The target is a bacterial protein containing a polymerase beta nucleotidyltransferase domain: MIDEQRLKQTVQHIVEAAHPSRVILFGSYGRNEATENSDLDLMIIQPRVENQIEEMIHLRQILGSIGIGIDLLIYSEAEFERRRRVPGTVHYWAHREGRTLYEAAH

The starting binder is an antibody Fv: VH: QVQLVQSGAEVKKPGASVKVSCKASGYTSDDDPTNWMRQAPGQGLEWMGWIDQETGKATYADKFQGRVTFTLDTSISTAYMELSRLRSDDTAVYYCARLEVNPNGEINEKWGQGTLVTVSS VL: DVVMTQSPLSLPVTLGQPASISCRSSQSLLLDDGIIGLHWYLQKPGQSPQLLIYLASKRAWGVPDRFSGSGSGTDFTLKISRVEAEDVGVYYCMQVYDVPYTFGQGTKLEIK

The predicted pose of the binder on its target:
């Protein structure tokens, strides 16, 4: 399992590289149900997103290995707000169960 | 164990307003919006909009914009739908609905029993 | 607005036979992450609608496994592997891709 210090460092690297408006921890870690084999699930919300896949690859390259599996989901603010009300979407679950690890100042 | 209980049937004249209540019980969070639908006699379902329980912000279908207002009274766990300038084609059963999530994370949707609103001269 | 078109509008079925209901959207309901913004409801006679399938293929809690949903893009199908008497009612598809959310016209399932 990832400890809080390494989680904070990981989030700091994401913030520096991607300049998100929010970073949300969700999945098993967000539910406080993580085990040694659990992936770290992070939703990264940006003001605008041109290409989700390219941004995910870029962030994976910057983060490198952190000793556990990591899932990076990248969405615009508009997409997150639109989808978080749709039952069963990943946006819905991240909103309901997630923990905000970073939120940009106004 | 979660329930949505709506106010009783109403008869209105054209031009009047109606306010339907939807009281929730057994819910432990306000994460999920309250949706409003209607169904004219012998017809299909029509989505009217929702109100976000967390923010109190409503979203309305364009057809109803300007005539419908959704509100909340969180102190009594009740959502309201008010429809103004009623016409005969507003005669319908009006429903509220909210998401229900069990402890296993499985999803269902609870609907109120419906409120018949009849608009006649 | 996204227009939802169901077929057939009336579906008589013999008990124990399979049933299939189609729903077509005027535009793709595919979300960015491969999720499909489509729900299926059943309204039994004299009752409020009940959710059967959400996001095209996921069964709501408590729905029997004889109900299944599939489809992609603009064409969606609800299947009942063996129709039972309790399945009588009107079936609706609903898109949740974009506001305003919209329903199909309904398919009335009856036992012959």
């Amino acid at each position: 399992m990832i400890d809080e210090q390494r989680l904070k460092q990981t989030v700091q690297h994401i913030v520096e590289a991607a300049h998100p408006s929010r970073v949300i921890l969700f999945g098993s870690y967000g539910r406080n149900e993580a085990t040694e084999n659990s992936d770290l699930d992070l939703m990264i919300i940006q003001p605008r997103v041109e290409n989700q896949i390219e941004e995910m690859i870029h962030l994976r390259q910057i983060l490198g290995s952190i000793g556990i599996g990591i899932d990076l989901l990248i969405y615009s603010e508009a997409e997150f707000e639109r989808r978080r009300r749709v039952p069963g979407t990943v946006h819905y679950w991240a909103h309901r169960e997630g923990r905000t690890l970073y939120e940009a100042a106004h | 164990q979660v329930q949505l209980v709506q106010s009783g049937a109403e008869v209105k004249k054209p031009g009047a307003s109606v306010k339907v209540s939807c009281k929730a019980s057994g819910y432990t969070s306000d994460d999920d919006p309250t949706n409003w639908m209607r169904q004219a006699p012998g017809q299909g379902l029509e989505w009217m909009g929702w109100i976000d329980q967390e923010t109190g912000k409503a979203t309305y279908a364009d057809k109803f914009q300007g005539r419908v207002t959704f509100t909340l009274d969180t102190s009594i766990s009740t959502a309201y739908m008010e429809l103004s300038r009623l016409r005969s084609d507003d005669t319908a059963v009006y429903y509220c609905a909210r998401l229900e999530v069990n402890p296993n994370g499985e999803i269902n949707e609870k609907w109120g029993q419906g409120t018949l609103v009849t608009v006649s001269s | 607005d996204v227009v939802m078109t169901q077929s057939p509008l009336s579906l008589p079925v013999t008990l124990g036979q399979p049933a299939s209901i189609s729903c077509r959207s005027s535009q793709s309901l595919l979300l960015d992450d491969g999720i499909i913004g489509l729900h299926w409801y059943l309204q039994k006679p004299g009752q409020s609608p009940q959710l059967l399938i959400y996001l095209a293929s996921k069964r709501a809690w408590g729905v029997p496994d004889r109900f299944s949903g599939s489809g992609s893009g603009t064409d969606f199908t609800l299947k009942i592997s063996r129709v039972e008497a309790e399945d009588v009612g009107v079936y609706y598809c609903m898109q949740v891709y974009d506001v305003p959310y919209t329903f199909g016209q309904g398919t009335k399932l009856e036992i012959k």

The site is the target's Arg85 to Thr89 loop and its flanking helices, where arginines surround a more hydrophobic patch of Pro87, Tyr92 and Trp93. Binder residues are marked HC (heavy chain) or LC (light chain) and numbered sequentially along each chain; unmarked residues are the target's. All structures here, and all gains, losses and ties, are computed rather than measured.

## Mutant 1: LC 35

With asparagine in place of LC Ile35, predicted affinity comes out far ahead of the starting design. In CDR-L1, the isoleucine only grazes Thr89, while asparagine lightly touches Gly88, Thr89 and Val90. Elsewhere, HC Ile107 gains packing on Tyr92 and LC Asp32 a hydrogen bond to His91. The direct contacts hardly explain so large a gain, but a small polar residue may let the target loop settle better. This becomes the current lead.

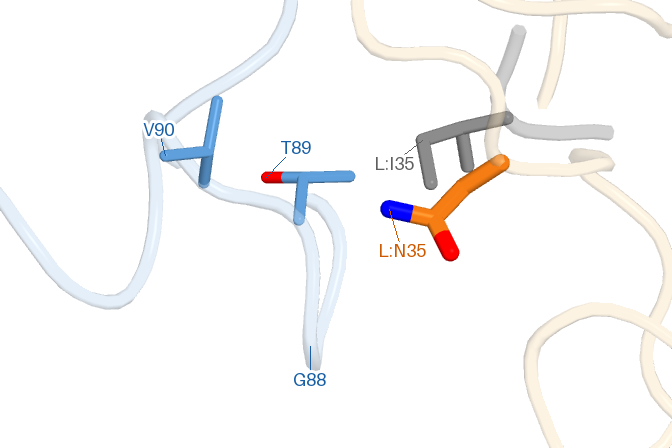
Asparagine (orange) in place of LC Ile35 (gray), with target Gly88, Thr89 and Val90 in blue. Throughout, dashed lines are the polar contacts of just the one model drawn; the text follows the consensus of the predictions, so the two can differ.

## Mutant 2: HC 101 and 107

With leucine in place of HC Val101 and methionine in place of HC Ile107, modelled affinity falls below the current lead's. Both CDR-H3 positions keep their partners: Trp93 and Arg96 for the first, and Pro87, Tyr92 and Trp93 for the second, which adds Gly88. However, LC Tyr97 loses a backbone hydrogen bond to Arg82. Longer side chains may disturb an already snug fit.

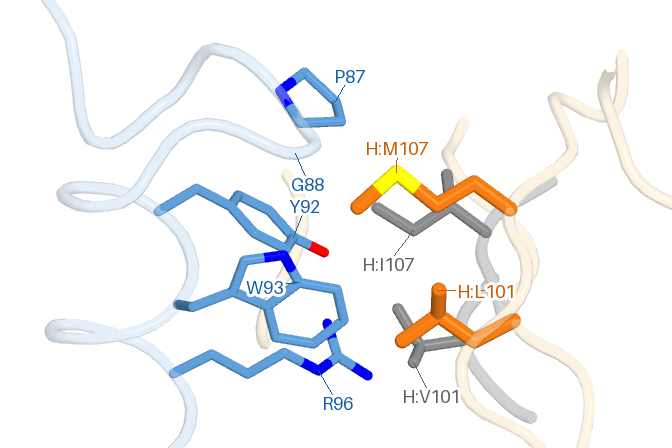
Leucine at HC 101 and methionine at HC 107, with Pro87, Gly88, Tyr92, Trp93 and Arg96.

## Mutant 3: HC 32 and LC 98

This mutant has glycine in place of HC Asp32 and serine in place of LC Asp98, and is predicted to bind far more weakly than the current lead. HC Asp32, in CDR-H1, hydrogen-bonds to Tyr92 and forms a salt bridge with Arg96; LC Asp98, in CDR-L3, pairs with Arg82. Neither replacement holds a steady contact, and the binder shifts. Removing two carboxylates from so basic a site is the likely cause, though their shares cannot be separated.

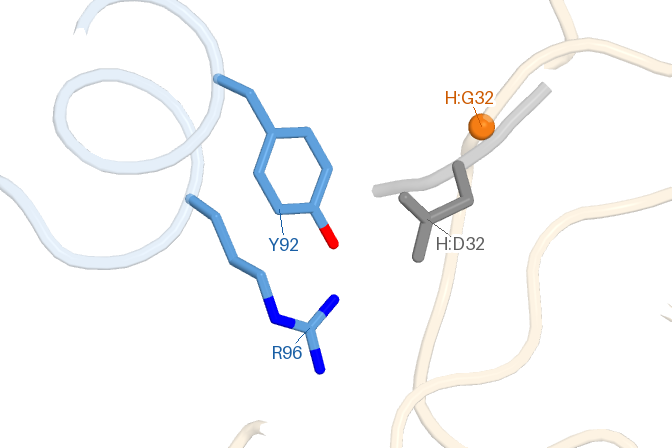
Glycine in place of HC Asp32, with Tyr92 and Arg96.

## Mutant 4: HC 31 and 99

The mutant with lysine in place of HC Asp31 and tyrosine in place of HC Leu99 gains predicted affinity. In CDR-H1, lysine trades a salt bridge with Arg96 for packing against His95 and Arg96. In CDR-H3, tyrosine rests on Pro87, whereas leucine also reaches Tyr92. LC Asp32 picks up a salt bridge with Arg83, and LC Leu55 leaves Thr89. These mixed changes do not say which mutation helps. Both join the current lead.

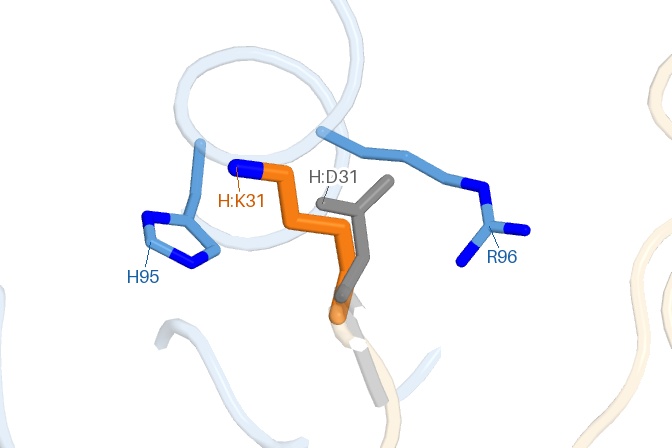
Lysine in place of HC Asp31, with His95 and Arg96.

## Mutant 5: HC 33 and 99

Here we have asparagine in place of HC Pro33 and aspartate in place of HC Tyr99. Computed binding is essentially unaffected. Either residue at HC 33 lies against Arg85. The aspartate keeps Pro87 and adds a hydrogen bond to Tyr92 and a salt bridge with Arg96, but HC Asp32 loses Tyr92 and HC Glu54 loses its bridge to Arg84. The changes seem to cancel, and the current lead stays.

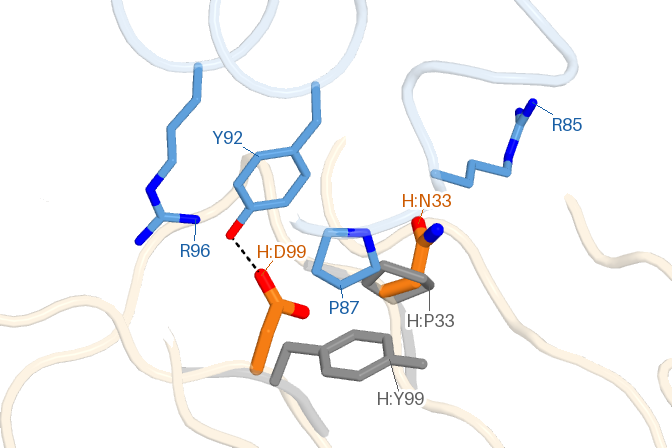
Asparagine at HC 33 and aspartate at HC 99, with Arg85, Pro87, Tyr92 and Arg96.

## Mutant 6: HC 32 and 99

Valine in place of HC Asp32, with leucine in place of HC Tyr99, comes out far behind the current lead in predicted affinity. The complex cannot be modelled reliably, so its new contacts are unknown. Chemically, valine cannot reproduce the aspartate's polar bonds to Tyr92 and Arg96, and the return to leucine may add to the cost.

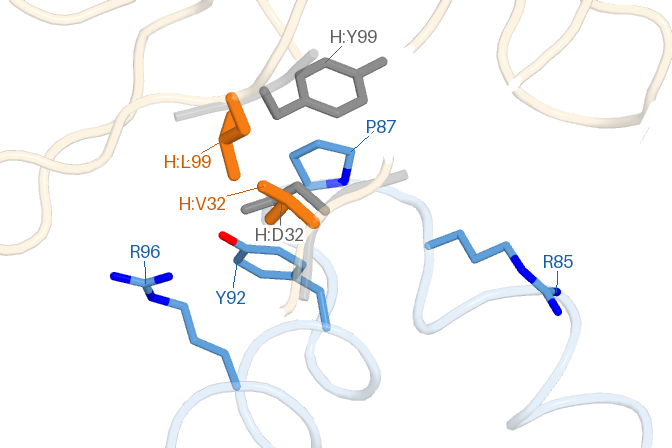
Valine at HC 32 and leucine at HC 99, with Arg85, Pro87, Tyr92 and Arg96.

## Mutant 7: HC 107 and LC 101

With phenylalanine in place of HC Ile107 and tryptophan in place of LC Tyr101, expected affinity drops. Phenylalanine keeps Pro87, Tyr92 and Trp93 and adds Gly88, but HC Val101 loses its packing on Tyr92. In CDR-L3, the tyrosine skims Val86, and tryptophan only skims that and Arg85. As with methionine, extra bulk at HC 107 may crowd the patch, although neither mutation is tested alone.

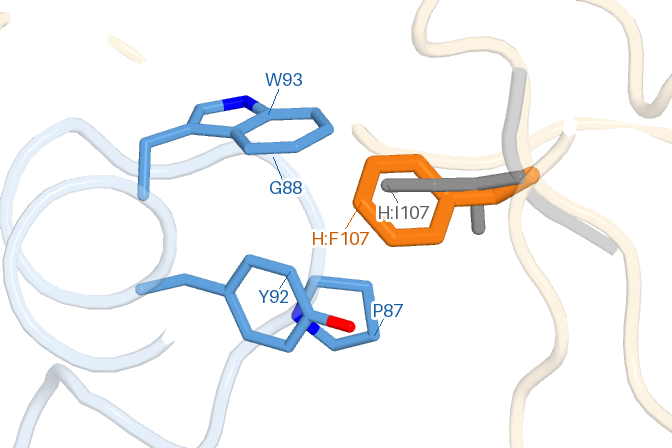
Phenylalanine in place of HC Ile107, with Pro87, Gly88, Tyr92 and Trp93.

## Mutant 8: HC 32 and 99

The mutant with alanine in place of HC Asp32 and tryptophan in place of HC Tyr99 loses a great deal of predicted affinity. Tryptophan still sits on Pro87, but alanine gives up both Tyr92 and Arg96. HC Lys31 also leaves Arg96, and the bridge from LC Asp32 to Arg83 breaks. Three large losses now share the removal of HC Asp32, which points to it as an anchor, even though each includes a second mutation.

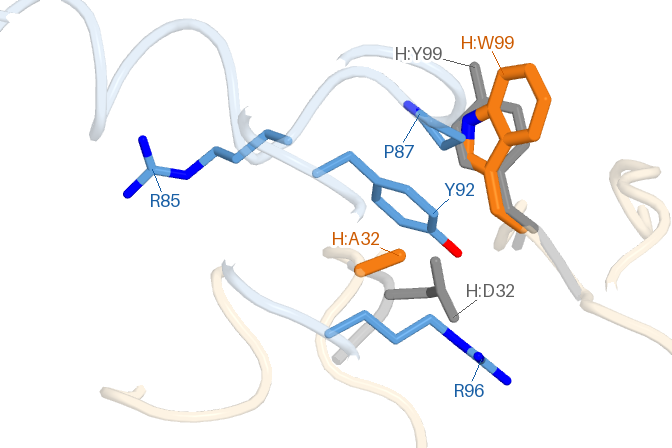
Alanine at HC 32 and tryptophan at HC 99, with Arg85, Pro87, Tyr92 and Arg96.

## Mutant 9: HC 105 and LC 32

Next come arginine in place of HC Gly105 and proline in place of LC Asp32. This binder is predicted to bind more strongly than the current lead. Where glycine only brushes Trp93, arginine reaches from CDR-H3 to lie against Trp93, Glu97 and the like-charged Arg31, forming a salt bridge with Glu97.

Proline gives up the aspartate's salt bridge with Arg83 and hydrogen bond to His91, but packs against Tyr75, Glu79 and Arg83 without putting a negative charge beside Glu79. The arginine's reach, the relief of repulsion, or both could explain the gain. Both mutations are carried forward.

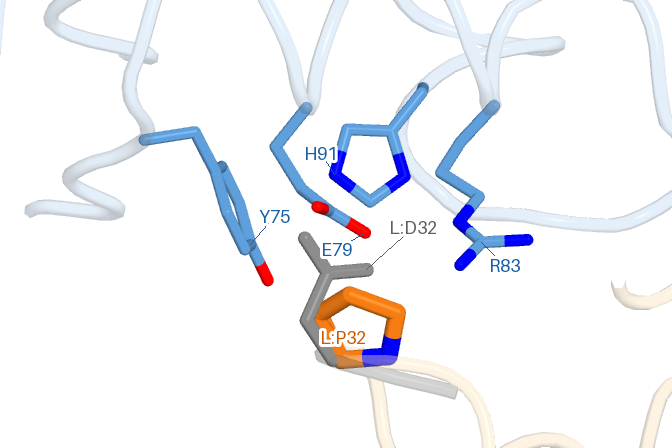
Proline in place of LC Asp32, with Tyr75, Glu79, Arg83 and His91.

## Mutant 10: HC 31

Aspartate in place of HC Lys31 leaves modelled binding about the same. Both residues pack against Arg96, and aspartate restores the salt bridge to no evident benefit, perhaps because HC Asp32 already pairs with that arginine. This lone reversion suggests that HC Tyr99 drives the gain in mutant 4, though the background has since changed. The current lead keeps lysine.

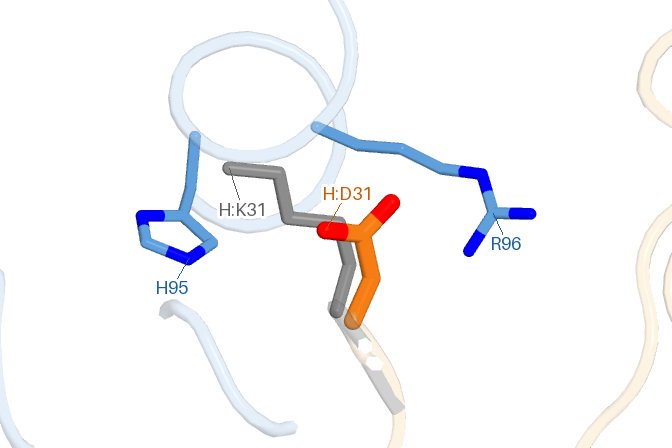
Aspartate in place of HC Lys31, with His95 and Arg96.

## Mutant 11: HC 54 and 101

Set against the current lead, threonine in place of HC Glu54 with tryptophan in place of HC Val101 comes out behind in computed affinity. The CDR-H2 glutamate bridges to Arg84 and hydrogen-bonds to His95; the shorter, neutral threonine does neither. Tryptophan keeps Trp93 and Arg96 but loses Tyr92, and HC Arg105 comes away from Arg31. Either mutation could be responsible.

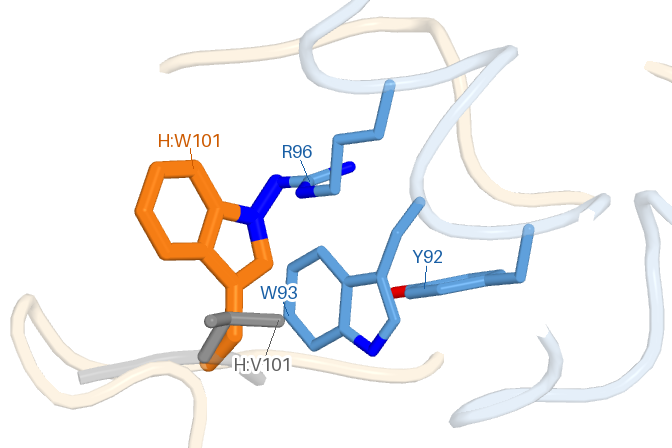
Tryptophan in place of HC Val101, with Tyr92, Trp93 and Arg96.

## Mutant 12: HC 52 and LC 101

With glycine in place of HC Asp52 and phenylalanine in place of LC Tyr101, predicted affinity falls. The CDR-H2 aspartate forms salt bridges with Arg84 and Arg85, whereas glycine scarcely reaches Arg85. Phenylalanine grazes Val86 just as tyrosine does, and LC Val96 gains packing there. The missing salt bridges are the likelier explanation.

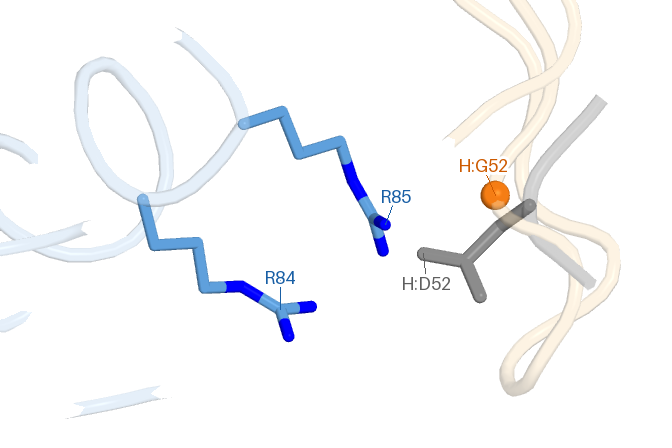
Glycine in place of HC Asp52, with Arg84 and Arg85.

## Mutant 13: HC 99 and 107

The mutant with phenylalanine in place of HC Tyr99 and valine in place of HC Ile107 roughly keeps its predicted affinity. Phenylalanine still covers Pro87, suggesting that the hydroxyl is dispensable. Valine holds Pro87 and Trp93 but not Tyr92, while LC Tyr54 gains packing on Pro87. A slightly smaller beta-branched residue thus seems tolerated. The current lead is unchanged.

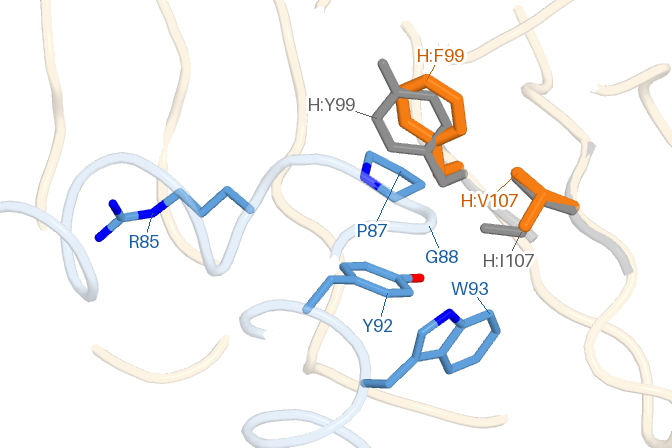
Phenylalanine at HC 99 and valine at HC 107, with Pro87, Tyr92 and Trp93.

## Mutant 14: HC 52 and LC 54

This mutant has asparagine in place of HC Asp52 and threonine in place of LC Tyr54, and is expected to bind more weakly than the current lead. Asparagine reduces the salt bridges with Arg84 and Arg85 to glancing contacts. In the framework, threonine loses the tyrosine's light touch on Pro87 and Gly88. Since asparagine is close to aspartate in size, this and mutant 12 suggest that charge is what matters at HC 52.

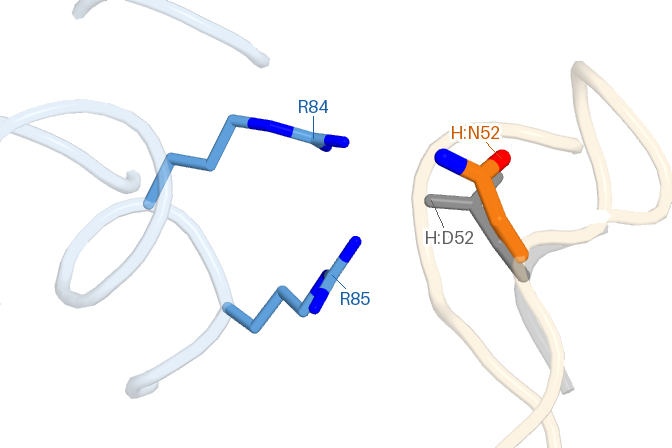
Asparagine in place of HC Asp52, with Arg84 and Arg85.

## Mutant 15: HC 107 and LC 32

Here we have leucine in place of HC Ile107 and aspartate in place of LC Pro32. Together they diminish computed binding. Leucine retains Pro87, Tyr92 and Trp93. Aspartate keeps Tyr75 but loses the proline's packing on Glu79 and Arg83, and returns a negative charge to Glu79's side. That repulsion is a plausible cause, though leucine's different branching may also matter.

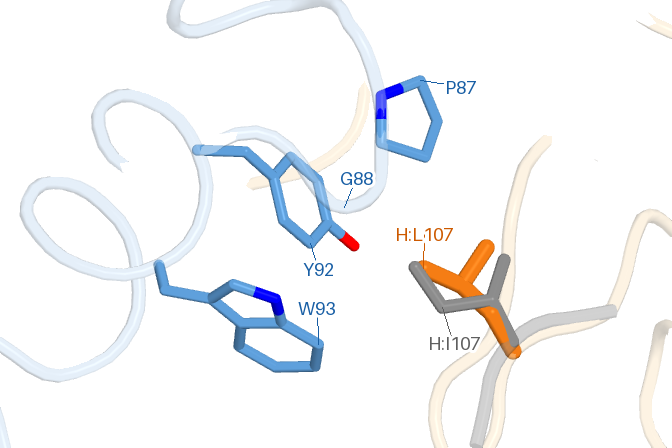
Leucine in place of HC Ile107, with Pro87, Gly88, Tyr92 and Trp93.

## The best design and what the target wants

The best overall is mutant 9, which combines HC Lys31, HC Tyr99, HC Arg105, LC Pro32 and LC Asn35 and is predicted to bind far more strongly than the start: VH: QVQLVQSGAEVKKPGASVKVSCKASGYTSDKDPTNWMRQAPGQGLEWMGWIDQETGKATYADKFQGRVTFTLDTSISTAYMELSRLRSDDTAVYYCARYEVNPNREINEKWGQGTLVTVSS VL: DVVMTQSPLSLPVTLGQPASISCRSSQSLLLPDGNIGLHWYLQKPGQSPQLLIYLASKRAWGVPDRFSGSGSGTDFTLKISRVEAEDVGVYYCMQVYDVPYTFGQGTKLEIK

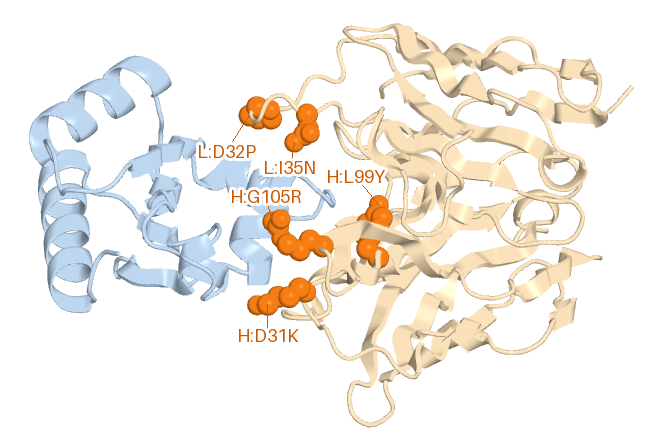
The final complex, with the target pale blue, the binder pale orange and side chains that differ from the start as orange spheres.

The predictions favor carboxylates facing particular arginines: above all HC Asp32 at Arg96 and Tyr92, then HC Asp52 at Arg84 and Arg85, and possibly HC Glu54 at Arg84. On the Pro87, Tyr92 and Trp93 patch, they favor compact, beta-branched hydrophobic residues at HC 101 and HC 107. Tyrosine or phenylalanine suits HC 99, although aspartate ties when paired with HC Asn33.

Around that core, asparagine at LC 35 has the clearest support, since it is tested alone. Arginine at HC 105 and proline at LC 32 are favored as a pair, and HC 31 accepts either lysine or aspartate. The predictions argue against removing the anchoring aspartates, adding bulk at HC 101 or HC 107, and placing an acid beside Glu79, though all three cautions rest on double mutants.